# Tuning a minibinder against MraZ

The target is MraZ, a bacterial transcriptional regulator. Its binding site spans helices, strands and loops, mixing hydrophobic side chains with charged ones. The binder has 82 residues and meets this surface with two helices.

Target sequence: MDRFVSTYTMRLDAKGRVSIPAPYRTVLAKDGTDLLHCHPSLAEPALDAGGTSLMAEIEALIARYPPYSEAREELAAALYGTTEMLRIDPEGRVVLTESLKTHAAIADQVTFVGLGHKFRIWEPERFRAHLAEAREKVRQLRRSLGSGSGNEGSISG

Starting binder: SDEEERQARLSKRLKSLKAKLYIQLTVRGQLKKERRELDASDDDSEENFIMKVIIDSRIKKAEAKIKALEKDIGDVRRALAQ

The two are predicted to dock like this:
Amino acid sequence: MDRFVSTYTMRLDAKGRVSIPAPYRTVLAKDGTDLLHCHPSLAEPALDAGGTSLMAEIEALIARYPPYSEAREELAAALYGTTEMLRIDPEGRVVLTESLKTHAAIADQVTFVGLGHKFRIWEPERFRAHLAEAREKVRQLRRSLGSGSGNEGSISG
Amino acid sequence: SDEEERQARLSKRLKSLKAKLYIQLTVRGQLKKERRELDASDDDSEENFIMKVIIDSRIKKAEAKIKALEKDIGDVRRALAQ
């Protein structure tokens, strides 16, 4: 209840509105506001989104550097400067702005991925490609180890 | 003077490299936090395992960028000391 978990795929309507998954809305409601904070992810070609916990993390990371330092200003621009506050309507939907959609290459669908204190919003094909790349790496790792556990294949007791 | 202009350019580059280093340190920290949260889950599905592999790959990429930036910072610092 206090964490964003699981993966959901939703369609955008013609106005760029998309339903936030109901379990995610339950977590966001604990902030006492109808706002979703959303910014381009620093790590992935996707969006990071959340509520008070996400903003507290951003503040803490920025505050590790002295005021007016170039590092603090660069990080603040990359996070605060790109964060949009999206109003959640009574039906639990938000409007993704053109800037956010362009950054993540979002067209008519998004995949929401829970990450605990925040969630990530992906274009679905980007997310599938991301997973497919990892599956290939897992396959290569298993081949390079060669002698994986034989015990899994011999569960006769 | 030309030397003063050179020192100013190197100092500005050093500040820019350090800012980029901080961004990559932040990225690595966020990825490690995400990895720990997946480890704390009781979910042992294939999808969860694949997410762990993806995150570990991204951590390695961030670490490579950090190493490159630290090298560049060292080079600029040495140039400024001359």

All structures and outcomes here are computed predictions, and none has been checked by experiment. Each mutation is made in the binder and judged against the parent, meaning the best design so far.

## 1. Asn48→Arg

What is your call on Asn48→Arg: keep, cut, or indifferent?

Result: Keep; predicted binding improves, and this mutant becomes the parent. Asn48, on helix 2, has no lasting partner, whereas arginine grazes the target's Val5, Ser6, Thr7, Val113 and Gly114. Its longer reach probably helps, although these contacts are light.

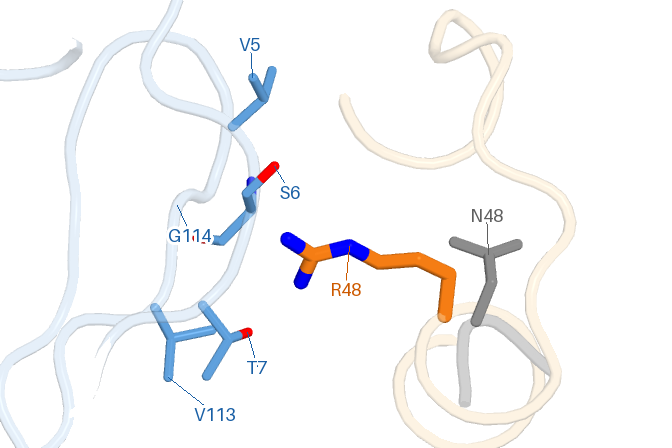
Asn48→Arg, with the old side chain gray, the new one orange, and target residues Val5, Ser6, Thr7, Val113 and Gly114 blue. In every panel, a dashed line is a polar contact in that particular model; some don't hold up in repeat predictions, and the text doesn't count them.

## 2. Lys15→Leu

Does the Lys15→Leu mutant gain or lose affinity compared with the parent?

Result: It loses predicted affinity, so lysine stays. On helix 1, Lys15 brushes the target's Glu70, and leucine rests against the same residue. A hydrophobic group is probably a poorer neighbour for that carboxylate than a positive charge.

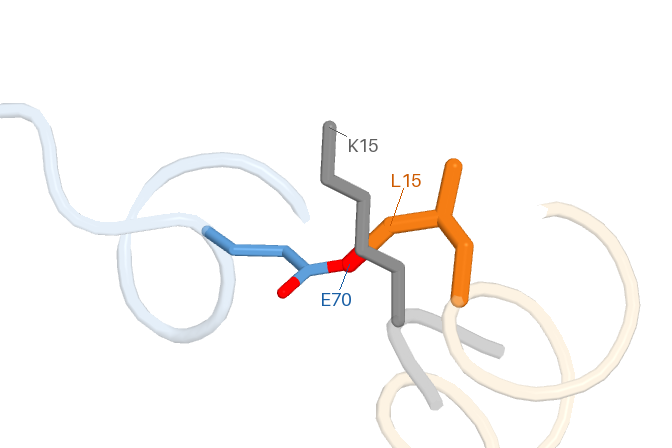
Lys15→Leu beside target Glu70.

## 3. Arg48→His

Should Arg48→His go into the affinity-maturation round?

Result: No; it is predicted to undermine binding. Histidine gives up arginine's light contacts around the target's Ser6 and Val113. Like the original asparagine, it seems too short to bridge the gap.

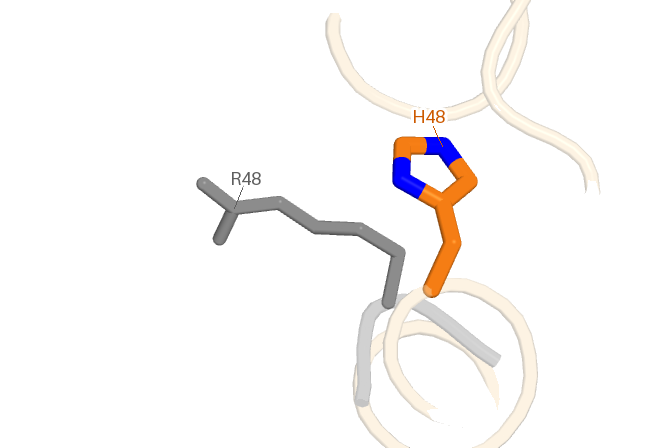
Arg48→His, with the old binder laid onto the new pose and no target residue near enough to draw.

## 4. Glu37→Ser

Keep, cut, or indifferent: where does Glu37→Ser fall?

Result: Cut; predicted binding is far worse. Glu37, on helix 1, forms a salt bridge and a backbone hydrogen bond with the target's Arg3 and lies against its His117. Short, neutral serine probably cannot replace these interactions, but the mutant cannot be placed reliably on the target, so its contacts are unknown.

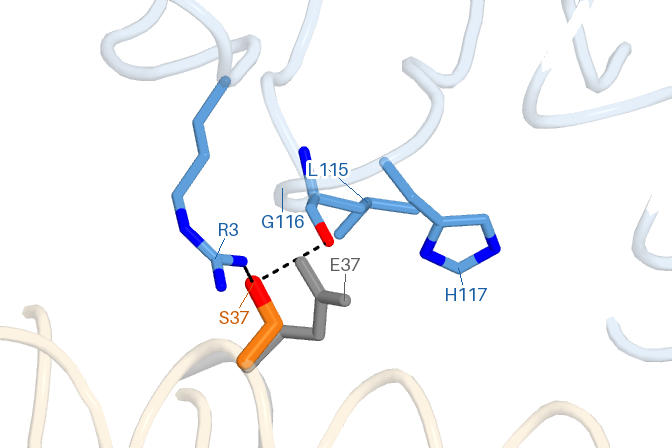
Glu37→Ser with target Arg3, Leu115, Gly116 and His117.

## 5. Ile50→Leu

Does Ile50→Leu raise or lower affinity for MraZ?

Result: It raises predicted affinity and is carried forward. This helix 2 position keeps the target's Leu131, Ala134 and Arg135 as partners and lets go of Val138. Nearby, binder Arg48 gains a hydrogen bond to the backbone of target Ser6. Leucine branches farther from the backbone and suits helices better, which may help this stretch settle.

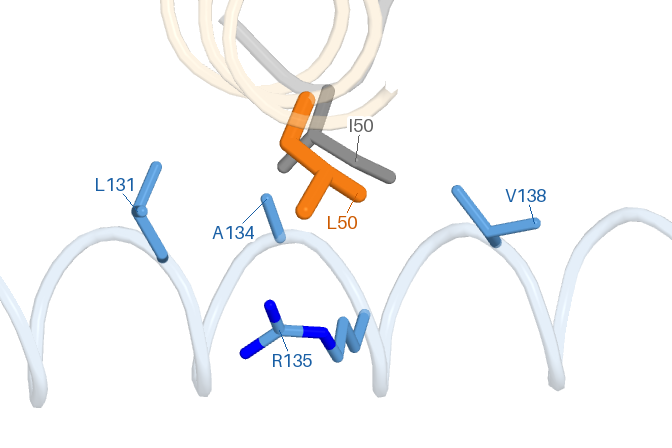
Ile50→Leu among target Leu131, Ala134, Arg135 and Val138.

## 6. Leu50→Val

Does Leu50→Val belong in the affinity-maturation round?

Result: No; it is expected to weaken binding greatly. Valine still meets the target's Ala134 and Arg135 but misses Leu131, and binder Glu47 and Arg48 lose their hydrogen bonds to target Thr7 and Ser6. Valine branches early like isoleucine and is also shorter, which may explain why it fares so poorly.

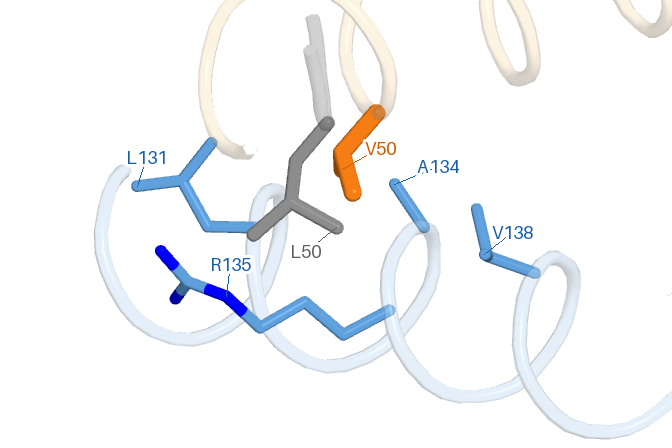
Leu50→Val among target Leu131, Ala134, Arg135 and Val138.

## 7. Ile54→Leu

How would you call Ile54→Leu: keep, cut, or indifferent?

Result: Indifferent; predicted binding is flat, and the parent stands. Both side chains reach from helix 2 to the target's His130, Glu133 and Ala134, and leucine adds Lys137. The swap that helps at binder position 50 brings no evident benefit one turn along.

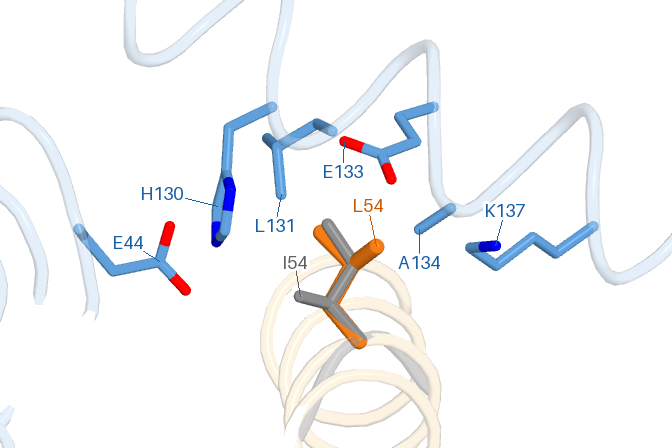
Ile54→Leu with target residues including His130, Glu133, Ala134 and Lys137.

## 8. Lys60→Glu

Is affinity gained or lost with Lys60→Glu?

Result: Neither; modelled affinity is conserved, and lysine stays. Neither residue engages the target consistently from this helix 2 position, which probably explains why even a charge reversal is tolerated.

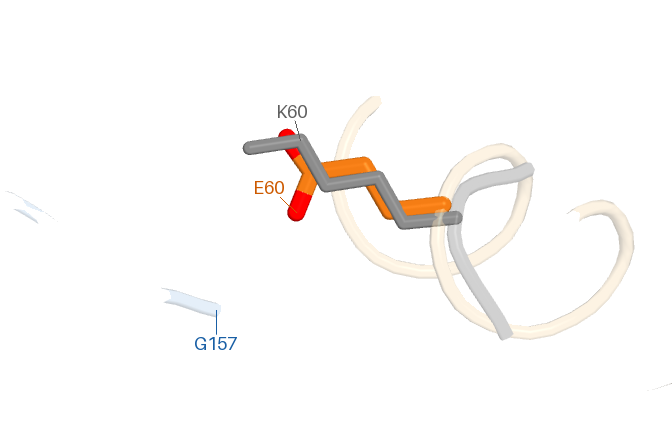
Lys60→Glu with target Gly157.

## 9. Ala40→Glu

Would you take Ala40→Glu into affinity maturation?

Result: It is optional; predicted binding seems unaffected, and alanine stays. Ala40, on helix 1, only skims the target's Arg3. Glutamate might look like a partner for that arginine, but it forms no persistent contact.

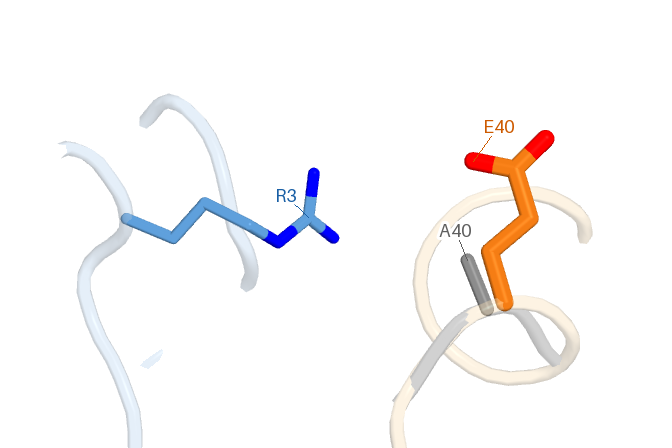
Ala40→Glu with target Arg3.

## 10. Tyr22→His

Is Tyr22→His one to keep, cut, or treat as indifferent?

Result: Indifferent; computed binding is level, so tyrosine remains. On helix 1, histidine loses tyrosine's backbone hydrogen bond with target Tyr65 but still lies against Tyr65 and Ala71. Covering this patch with a ring may matter more than that bond.

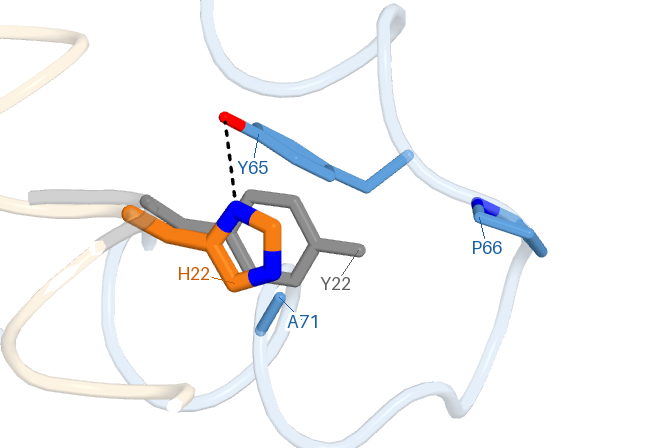
Tyr22→His beside target Tyr65, Pro66 and Ala71.

## 11. Gln30→Leu

Does the Gln30→Leu mutant gain or lose affinity?

Result: Neither; predicted affinity holds, and glutamine is retained. From helix 1, glutamine touches the target's Leu61, while leucine also reaches its Leu42 and Glu57. The contacts do not explain why this extra packing brings no gain.

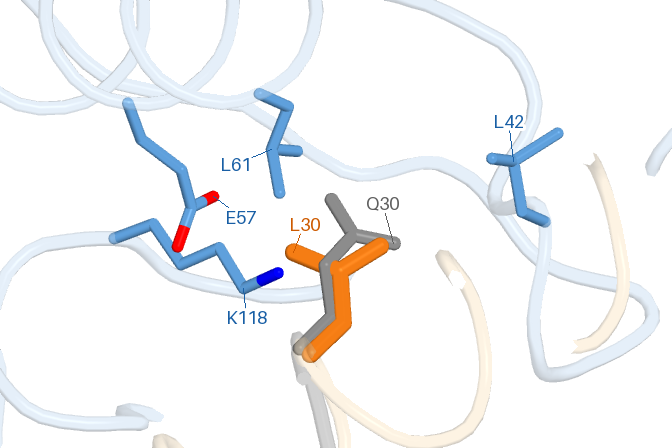
Gln30→Leu with target Leu42, Glu57, Leu61 and Lys118.

## 12. Met51→Phe

Should affinity maturation include Met51→Phe?

Result: It is optional; modelled binding hardly moves, and methionine stays. On helix 2, phenylalanine keeps methionine's contact with target Val113 and adds Phe127 and Leu131. Binder Glu47 loses its contacts with those added partners, so the changes may cancel.

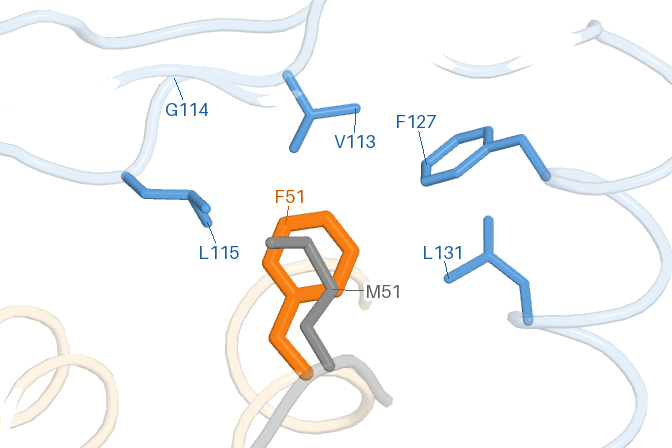
Met51→Phe with target residues including Val113, Phe127 and Leu131.

## 13. Gly29→Ile

What is your verdict on Gly29→Ile: keep, cut, or indifferent?

Result: Keep; predicted binding improves greatly, and this mutant becomes the parent. Glycine offers the target no side chain, whereas isoleucine settles against its Leu61 and Arg64. Binder Lys18 also gains a salt bridge to target Glu70, and binder Tyr22 trades target Tyr65 for Glu70 and Glu74. Isoleucine probably fills an empty hydrophobic space, and replacing flexible glycine may steady helix 1.

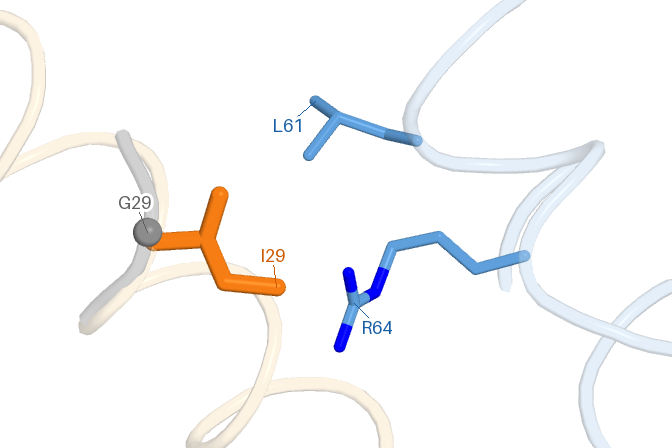
Gly29→Ile beside target Leu61 and Arg64.

## 14. Arg35→Lys

Does affinity rise or fall with Arg35→Lys?

Result: Neither; computed affinity is about the same, and arginine remains. The swap preserves the charge at a helix 1 position where neither residue has a regular target partner.

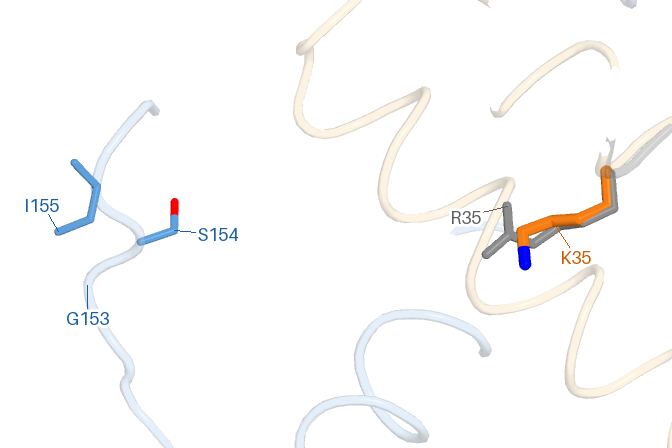
Arg35→Lys with target Gly153, Ser154 and Ile155.

## 15. Thr26→Phe

Is Thr26→Phe a candidate for affinity maturation?

Result: No; it is predicted to weaken binding. Thr26, on helix 1, nestles among the target's Leu42, Leu61 and Leu75, and phenylalanine adds Ile58 and Leu79. However, binder Tyr22, Ile29 and Gln30 lose contact with target Glu74, Arg64 and Leu61, respectively. The ring suits the hydrophobic patch chemically, but its bulk may displace its neighbours.

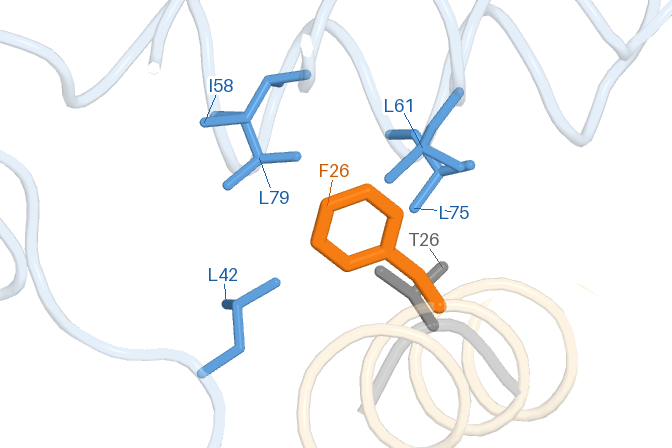
Thr26→Phe among target Leu42, Ile58, Leu61, Leu75 and Leu79.

## 16. Ile59→Glu

Keep, cut, or indifferent: what about Ile59→Glu?

Result: Indifferent; predicted binding is flat, and isoleucine stays. Neither side chain holds on to the target from this spot on helix 2, so the added charge probably has little to act on.

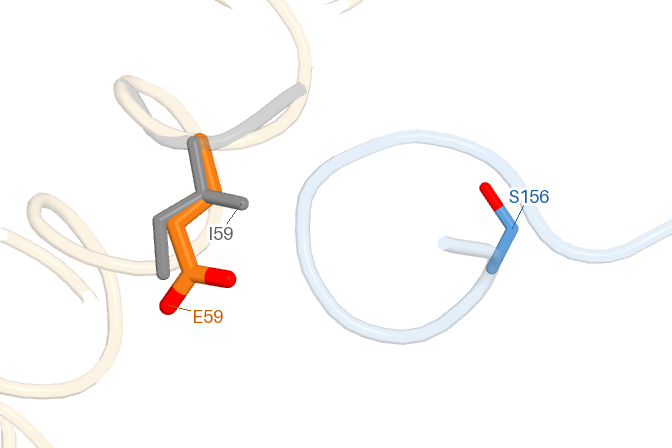
Ile59→Glu with target Ser156.

## What MraZ wants from a binder

The best design carries Gly29→Ile, Asn48→Arg and Ile50→Leu. It is predicted to bind far better than the start, and its interface is modelled with confidence.

Final binder: SDEEERQARLSKRLKSLKAKLYIQLTVRIQLKKERRELDASDDDSEERFLMKVIIDSRIKKAEAKIKALEKDIGDVRRALAQ

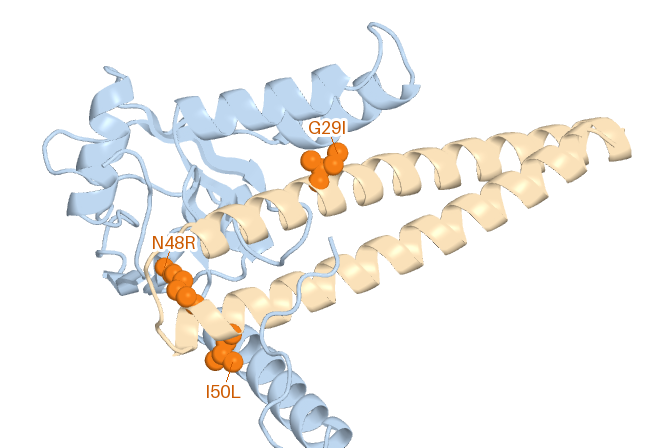
The whole final complex, with MraZ pale blue, the binder pale orange, and side chains that differ from the start as orange spheres.

On binder helix 1, the predictions favor a hydrophobic side chain at position 29, where isoleucine meets target Leu61 and Arg64, and a compact one such as threonine at 26, among the target's leucines. Complementary charges flank this patch: binder Glu37 pairs with target Arg3, and binder Lys15 is preferred to leucine near target Glu70. Binder Lys18 also pairs with that glutamate, and binder Glu34 with target Lys118 and Arg120, though neither position is varied here.

On helix 2, the predictions favor leucine at 50, against target Leu131, Ala134 and Arg135, and a long arginine at 48 to reach the backbone of target Ser6. Binder positions 22, 30, 51 and 54 touch the target but tolerate the alternatives tried, as do the more peripheral 35, 40, 59 and 60.

The predictions argue against serine at binder position 37, shorter side chains at 48 or 50, and a bulky ring at 26. Extra hydrophobic contact is not enough by itself, so judge each mutation also by what its neighbours gain or lose.